The target is the NADPH-dependent FMN reductase-like domain-containing protein from Pleocyemata.

Target sequence: MSGLRFLVFLGSTREGRQGENVAKCVIKNLQAKNHQVELIDPLTLGGDGHVHQPLQFRRDPSQVPEWMTTTNEKIKNSDALVVVTSEYNCGIPPALTSTMDQFPPASYRHKPCGIVSYSMGPFGGIRAAALARPFLSELGMISIPKVCVIPQVMGKFNGDGECLDDRVKENMTKFLEEMEWYGSAISSKIKTDGPPS

Starting minibinder sequence: SQDRNSPEFQRQAYDDFVDILIFAKFFKNGYVDKKDLKYFAKAMKEYMTDEQMEELLELVENEQKDEVIEFLENLAREFGLDIKADDL

Modelled complex:
Amino acid sequence: MSGLRFLVFLGSTREGRQGENVAKCVIKNLQAKNHQVELIDPLTLGGDGHVHQPLQFRRDPSQVPEWMTTTNEKIKNSDALVVVTSEYNCGIPPALTSTMDQFPPASYRHKPCGIVSYSMGPFGGIRAAALARPFLSELGMISIPKVCVIPQVMGKFNGDGECLDDRVKENMTKFLEEMEWYGSAISSKIKTDGPPS
Amino acid sequence: SQDRNSPEFQRQAYDDFVDILIFAKFFKNGYVDKKDLKYFAKAMKEYMTDEQMEELLELVENEQKDEVIEFLENLAREFGLDIKADDL
Repeated sequence: MSGLRFLVFLGSTREGRQGENVAKCVIKNLQAKNHQVELIDPLTLGGDGHVHQPLQFRRDPSQVPEWMTTTNEKIKNSDALVVVTSEYNCGIPPALTSTMDQFPPASYRHKPCGIVSYSMGPFGGIRAAALARPFLSELGMISIPKVCVIPQVMGKFNGDGECLDDRVKENMTKFLEEMEWYGSAISSKIKTDGPPS
Repeated sequence: SQDRNSPEFQRQAYDDFVDILIFAKFFKNGYVDKKDLKYFAKAMKEYMTDEQMEELLELVENEQKDEVIEFLENLAREFGLDIKADDL
């Protein structure tokens, strides 16, 4: 299987965010499978974190910040996306939606995506995961059936992104295998026949 | 250990039942497997007897997906919570 290009979106900016360790784990596992993986982190992305004018509405290319152009190209060239999201007040964290809403649906369209949700509590951000599907679908993506739900995230990952919990390892492995299956199938189809009209 | 009629208990129970019912819908739709749902059922042990937990885990093991949802809806009703999975 040829290596794929993955983008991993972090959804949290809170101090002490566990999502960073979760995302490192996703990245390490995908890289070990010979995939190219880039992290889109709201803390280092650029801009002020607000959606003032999404890229598709900016009429003067010379006024577009480089971080927007660079990031949009990464999205366009990716084969598959993974969102790593916590749950803020039963919803998707604002940083995730404001990050992804900067870029046109055309850049995301037809790409498979996967949801990894986590929480400090026993339910792993399940409400955020449920809300993420229609959000990703509105951007034109196809969320894969498997959702990687990570309850009680504290202590299950070290700072190098190693998973320390056997159940999370098993769920992560199954999730990423499904991501690969959809990623390779859709990427191959697009390379052969182009995207759906 | 706390008053089951208190606003604090009722708020917590409501949130827990909404969460587990969303899990049950994910299970029905194939988004999570029975091993995942069994793991998360532990968070609900304070709301049921050991016998009820055993019944729930058997429904999950046998992939009786609609019965899992009905079981949890009925259990919520024991706490005065009328939560329907179809509304979530």

None of these binders has been made or assayed, so every structure and every effect on binding is a prediction.

## Candidate 1: Y39L

With Y39L, the binder is predicted to bind far more weakly than the starting design, which remains the baseline. Y39, on the binder's second helix, lies against target P151 and R167. The variant cannot be placed reliably, so the explanation is an inference: leucine may lack the reach and flat face of the ring.

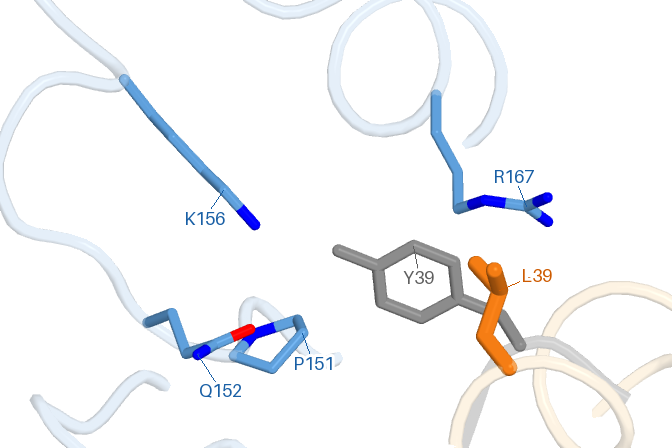
Y39L overlaid on the baseline pose, with the old side chain gray, the new one orange, and target P151, Q152, K156 and R167 blue. Throughout, dashed lines are the polar contacts of just the one model drawn; the text goes by what most predictions agree on, which may be fewer bonds.

## Candidate 2: Y31W+V32L

The loop replacements Y31W+V32L are predicted to boost binding, and both enter the baseline. Like the tyrosine, W31 rests on target R133 and P145 and shares a backbone hydrogen bond with V147. Position 32 still only grazes target V147 and V149, while binder A43 loses contact with target P122. The larger indole may cover its patch better, but neither replacement can be credited alone.

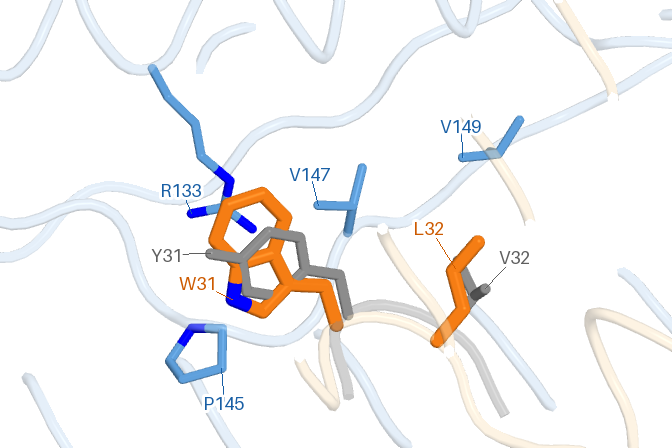
Y31W+V32L beside target R133, P145, V147 and V149.

## Candidate 3: F26W

F26W is predicted to diminish binding sharply and is set aside. F26, on the binder's first helix, fits against a nonpolar patch formed by target I126, A129, A130 and V147. No dependable binding mode emerges with tryptophan, which may be too bulky for this space.

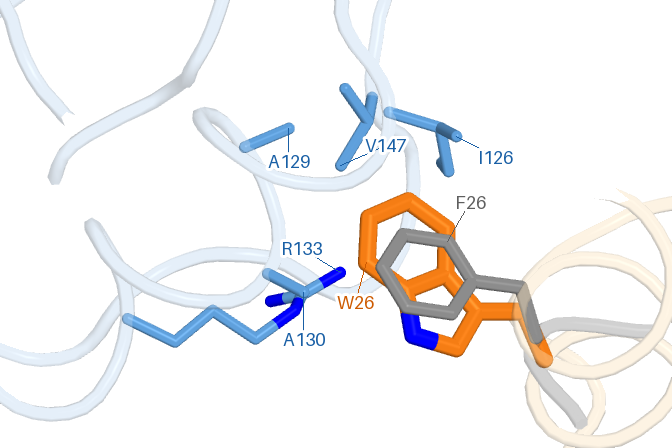
F26W with target I126, A129, A130, R133 and V147.

## Candidate 4: D15S

The D15S candidate is predicted to bind more tightly and becomes the baseline. On the first helix, D15 forms a salt bridge and a backbone hydrogen bond with target R127. Serine keeps the backbone bond and exchanges the salt bridge for a hydrogen bond. Since binder D19 already pairs with R127, a neutral partner may serve well while costing less to strip of water.

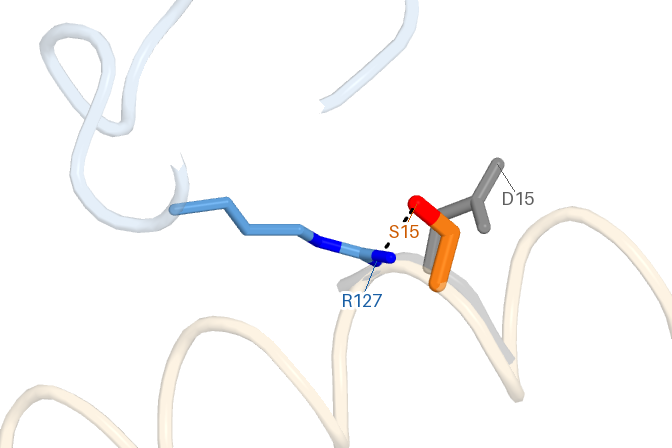
D15S next to target R127.

## Candidate 5: Y39E

Y39E is predicted to bind worse, so tyrosine stays. Glutamate gives up the ring's packing against target P151 and R167 for a salt bridge to that arginine, and binder D33 gains one as well. Charge pairing apparently does not repay the lost aromatic surface.

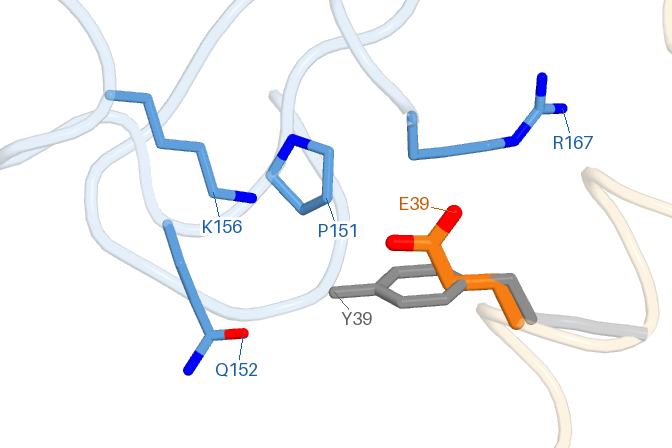
Y39E with target P151, Q152, K156 and R167.

## Candidate 6: V18S+D36H

Together, V18S+D36H are predicted to diminish binding greatly, and neither is kept. In the baseline, V18 leans on target R127, while D36 on the second helix forms salt bridges with target K146 and R167 and a hydrogen bond with N171. The variant yields no trustworthy complex. Losing the negative charge is a plausible cause, although the smaller, polar side chain at 18 could contribute.

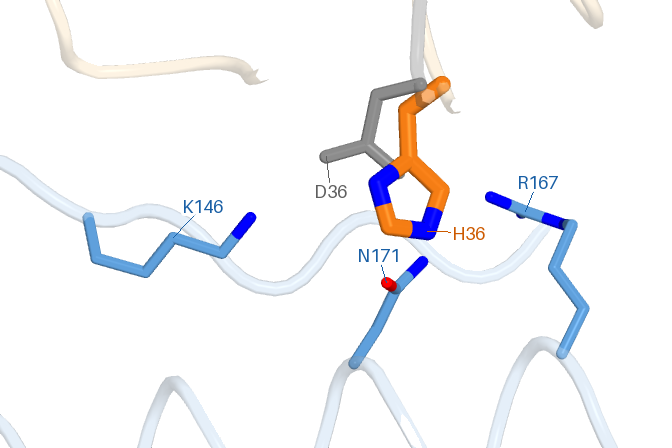
D36H overlaid on the baseline pose, near target K146, R167 and N171.

## Candidate 7: L32F

With L32F, the design is predicted to bind more weakly, and leucine is retained. Where leucine only brushes target V147 and V149, phenylalanine presses against both and reaches I126. However, binder W31 loses its backbone bond to target V147, binder F26 leaves target A129, and binder D33 no longer pairs with target K174. The ring seems to win its contacts by displacing its neighbours.

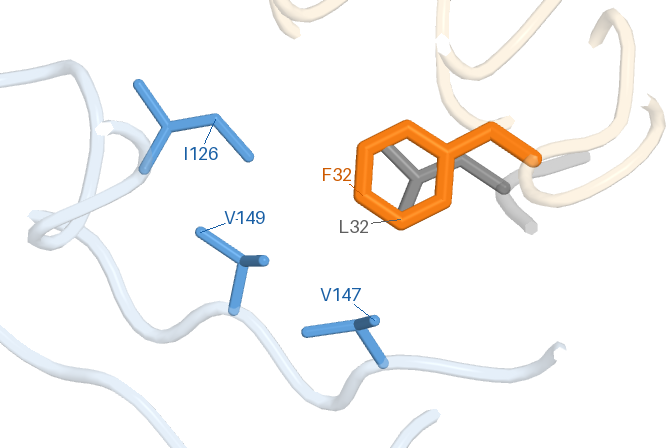
L32F beside target I126, V147 and V149.

## Candidate 8: F23L

F23L is predicted to bind much more tightly and is carried forward. Leucine at this first-helix position keeps contact with target F123 and I126 but gives up V149, while binder F40 gains contact with target P122. A smaller side chain may let the helices settle more comfortably, though the contacts do not fully explain so large a gain.

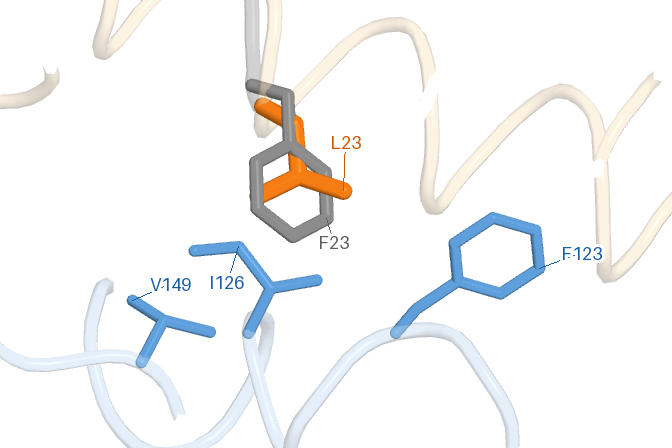
F23L with target F123, I126 and V149.

## Candidate 9: L23I

L23I leaves predicted binding essentially unchanged, and the baseline keeps leucine. Both isomers sit against target F123 and I126, which suggests that size and nonpolar character matter more here than where the chain branches.

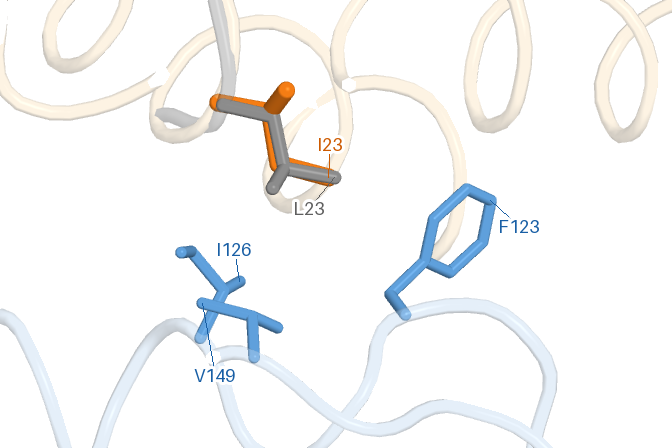
L23I with target F123, I126 and V149.

## Candidate 10: L32I

The L32I candidate is predicted to bind about as well as the baseline and is not adopted. Isoleucine skims target V147 and V149 as leucine does, adding only a glancing contact with K146. Such light contact probably does little to distinguish side chains of equal size.

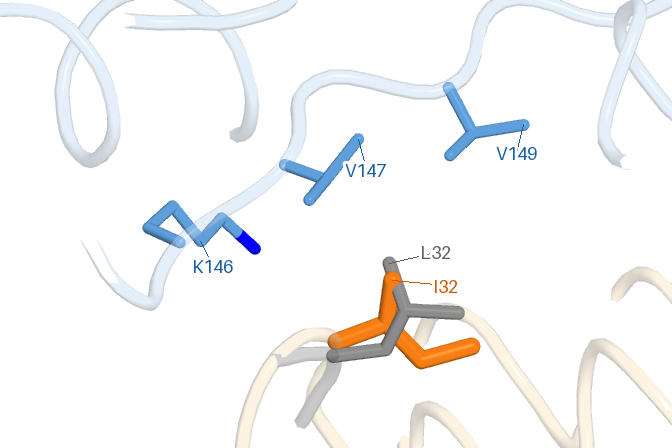
L32I near target K146, V147 and V149.

## Candidate 11: M44F

M44F is predicted to diminish binding, so methionine remains. Either side chain reaches target F123 from the second helix, but with phenylalanine, binder A43 loses its own contact there. The rigid ring may crowd a spot to which flexible methionine can adapt.

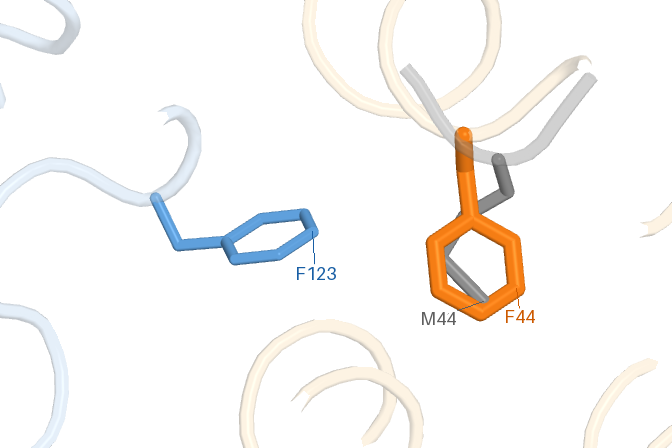
M44F next to target F123.

## Candidate 12: F26M

With F26M, the binder is predicted to bind far worse, and the baseline stands. Methionine still meets target I126 and V147 but no longer covers A129 and A130. Binder W31 and K35 lose their backbone hydrogen bonds to target V147 and R167, respectively, and binder D36 loses its salt bridge to target K146. The phenyl ring thus appears to help seat distant parts of the interface.

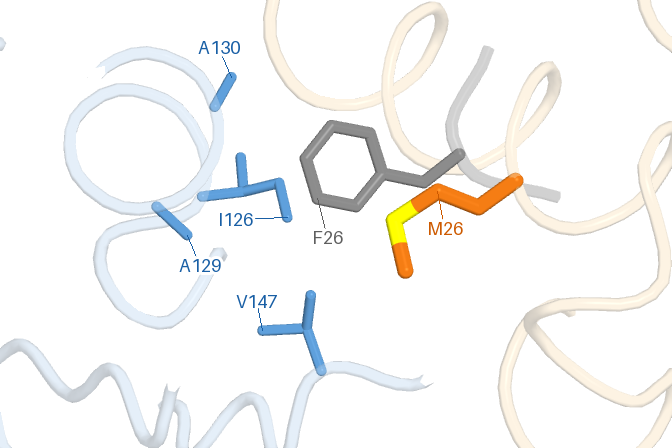
F26M with target I126, A129, A130 and V147.

## Candidate 13: F26N

F26N is predicted to bind much more weakly and is dropped. Small, polar asparagine makes only marginal contact with target I126, R133 and V147, and the backbone bonds of binder W31 and K35 disappear again. Like charges also approach, binder D19 near target E87 and binder K35 near target R167. An added contact between binder I22 and target R127 seems poor compensation for the missing ring.

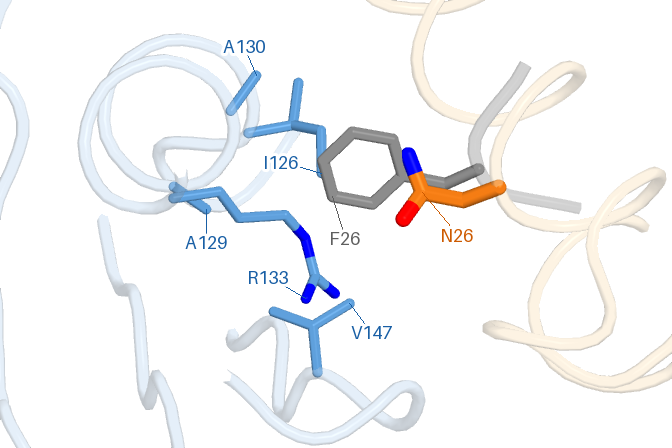
F26N with target I126, A129, A130, R133 and V147.

## Candidate 14: K35E

The charge reversal K35E makes little difference to predicted binding, and lysine stays. K35, on the second helix, has a salt bridge to target E170 and a backbone hydrogen bond to R167, whereas glutamate merely grazes R167. These bonds may be worth little overall, as is common where water competes for polar groups.

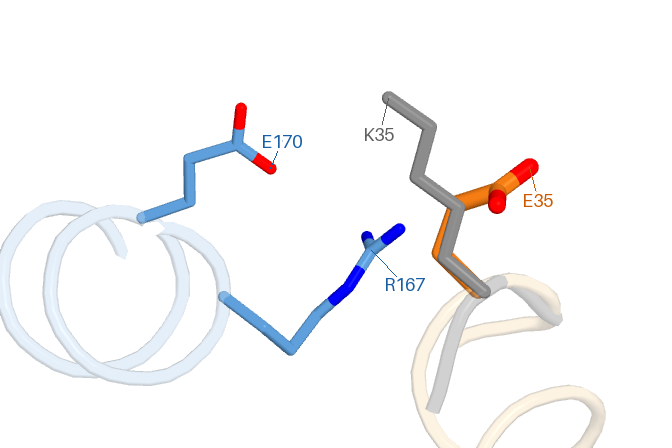
K35E near target R167 and E170.

## Candidate 15: D36G

D36G is predicted to diminish binding severely and is not retained. The salt bridges to target K146 and R167 vanish, leaving faint contact with R167. Glycine may also loosen the helix, but this result and the earlier candidate containing D36H are both consistent with a need for negative charge here.

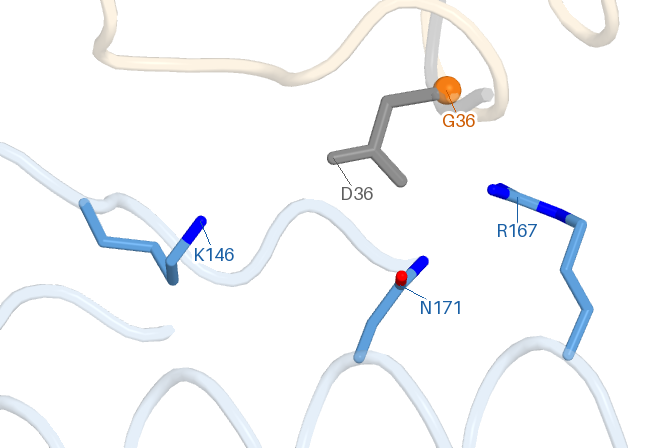
D36G with target K146, R167 and N171.

## Candidate 16: W31R

The W31R candidate is predicted to bind far worse, so tryptophan is kept. Arginine preserves the contacts with target R133 and P145 and the backbone bond to V147, even adding packing on V147 and a hydrogen bond to the P145 backbone. Yet it brings a positive charge beside R133. Binder D19 also nears the like-charged target E87, binder K35 loses its backbone bond, and binder D36 parts from target K146. Repulsion and these losses probably outweigh the gains.

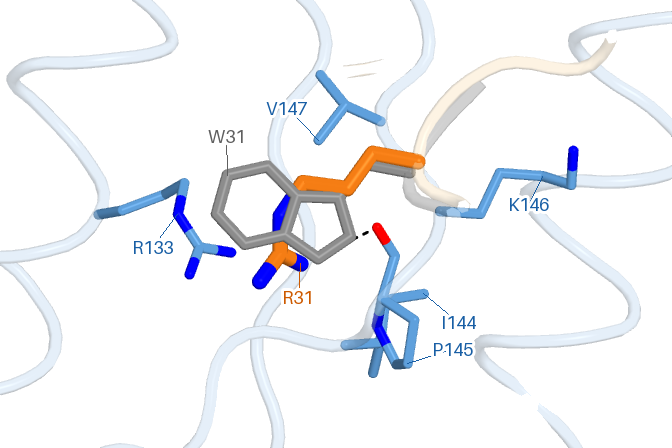
W31R beside target R133, I144, P145, K146 and V147.

## Candidate 17: V18I+D19F

With V18I+D19F, the design is predicted to bind far more weakly, and both replacements are discarded. In the baseline, V18 touches target R127, while D19 forms a salt bridge with it and lies against target F123 and I126. The variant's position on the target is uncertain. Exchanging a carboxylate for a bulky ring is the more drastic change, but the two effects cannot be separated.

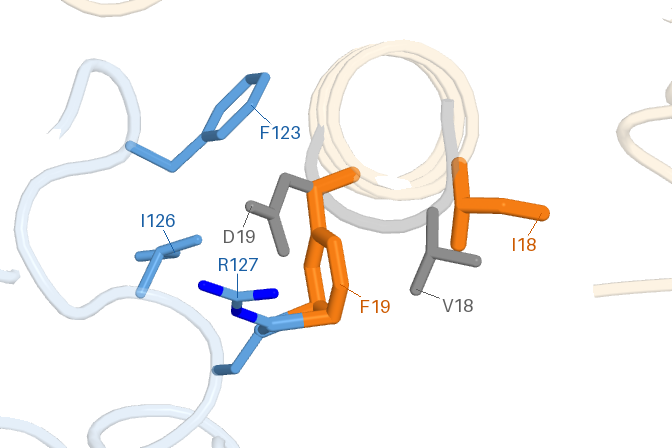
V18I+D19F with target F123, I126 and R127.

## The final design

The best design overall carries D15S+F23L+Y31W+V32L. It is predicted to bind much more tightly than the start, through a confidently modelled interface.

Final sequence: SQDRNSPEFQRQAYSDFVDILILAKFFKNGWLDKKDLKYFAKAMKEYMTDEQMEELLELVENEQKDEVIEFLENLAREFGLDIKADDL

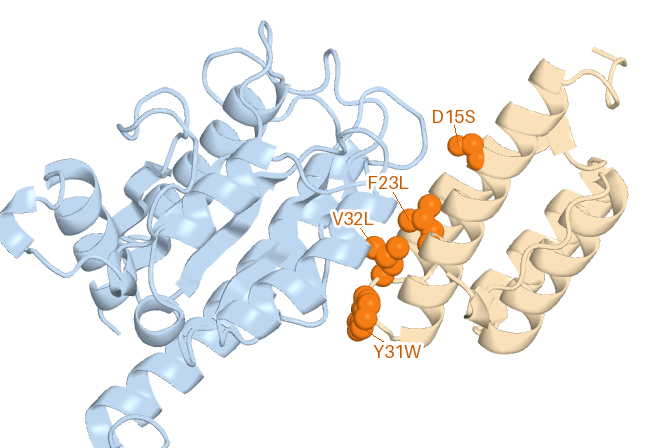
The final complex, with the target pale blue, the binder pale orange, and side chains that differ from the start as orange spheres.

## What this target wants

The predictions favor closely sized nonpolar side chains against the target surface around F123, I126 and V147. On the binder, that means phenylalanine at 26, leucine or isoleucine at 23 and 32, and methionine over phenylalanine at 44. They also favor aromatic faces at 31, against target R133 and P145, and at 39, against target P151 and R167.

Among polar positions, the favored pattern is aspartate at 36 for target K146 and R167, and serine at 15 for target R127. Binder V18 and D19 are best retained, though neither is varied alone, while 35 tolerates a charge reversal. The changes to avoid are phenylalanine at 23, 32 or 44, a larger or non-aromatic residue at 26, loss of the ring at 39 or the acid at 36, and a positive charge beside target R133.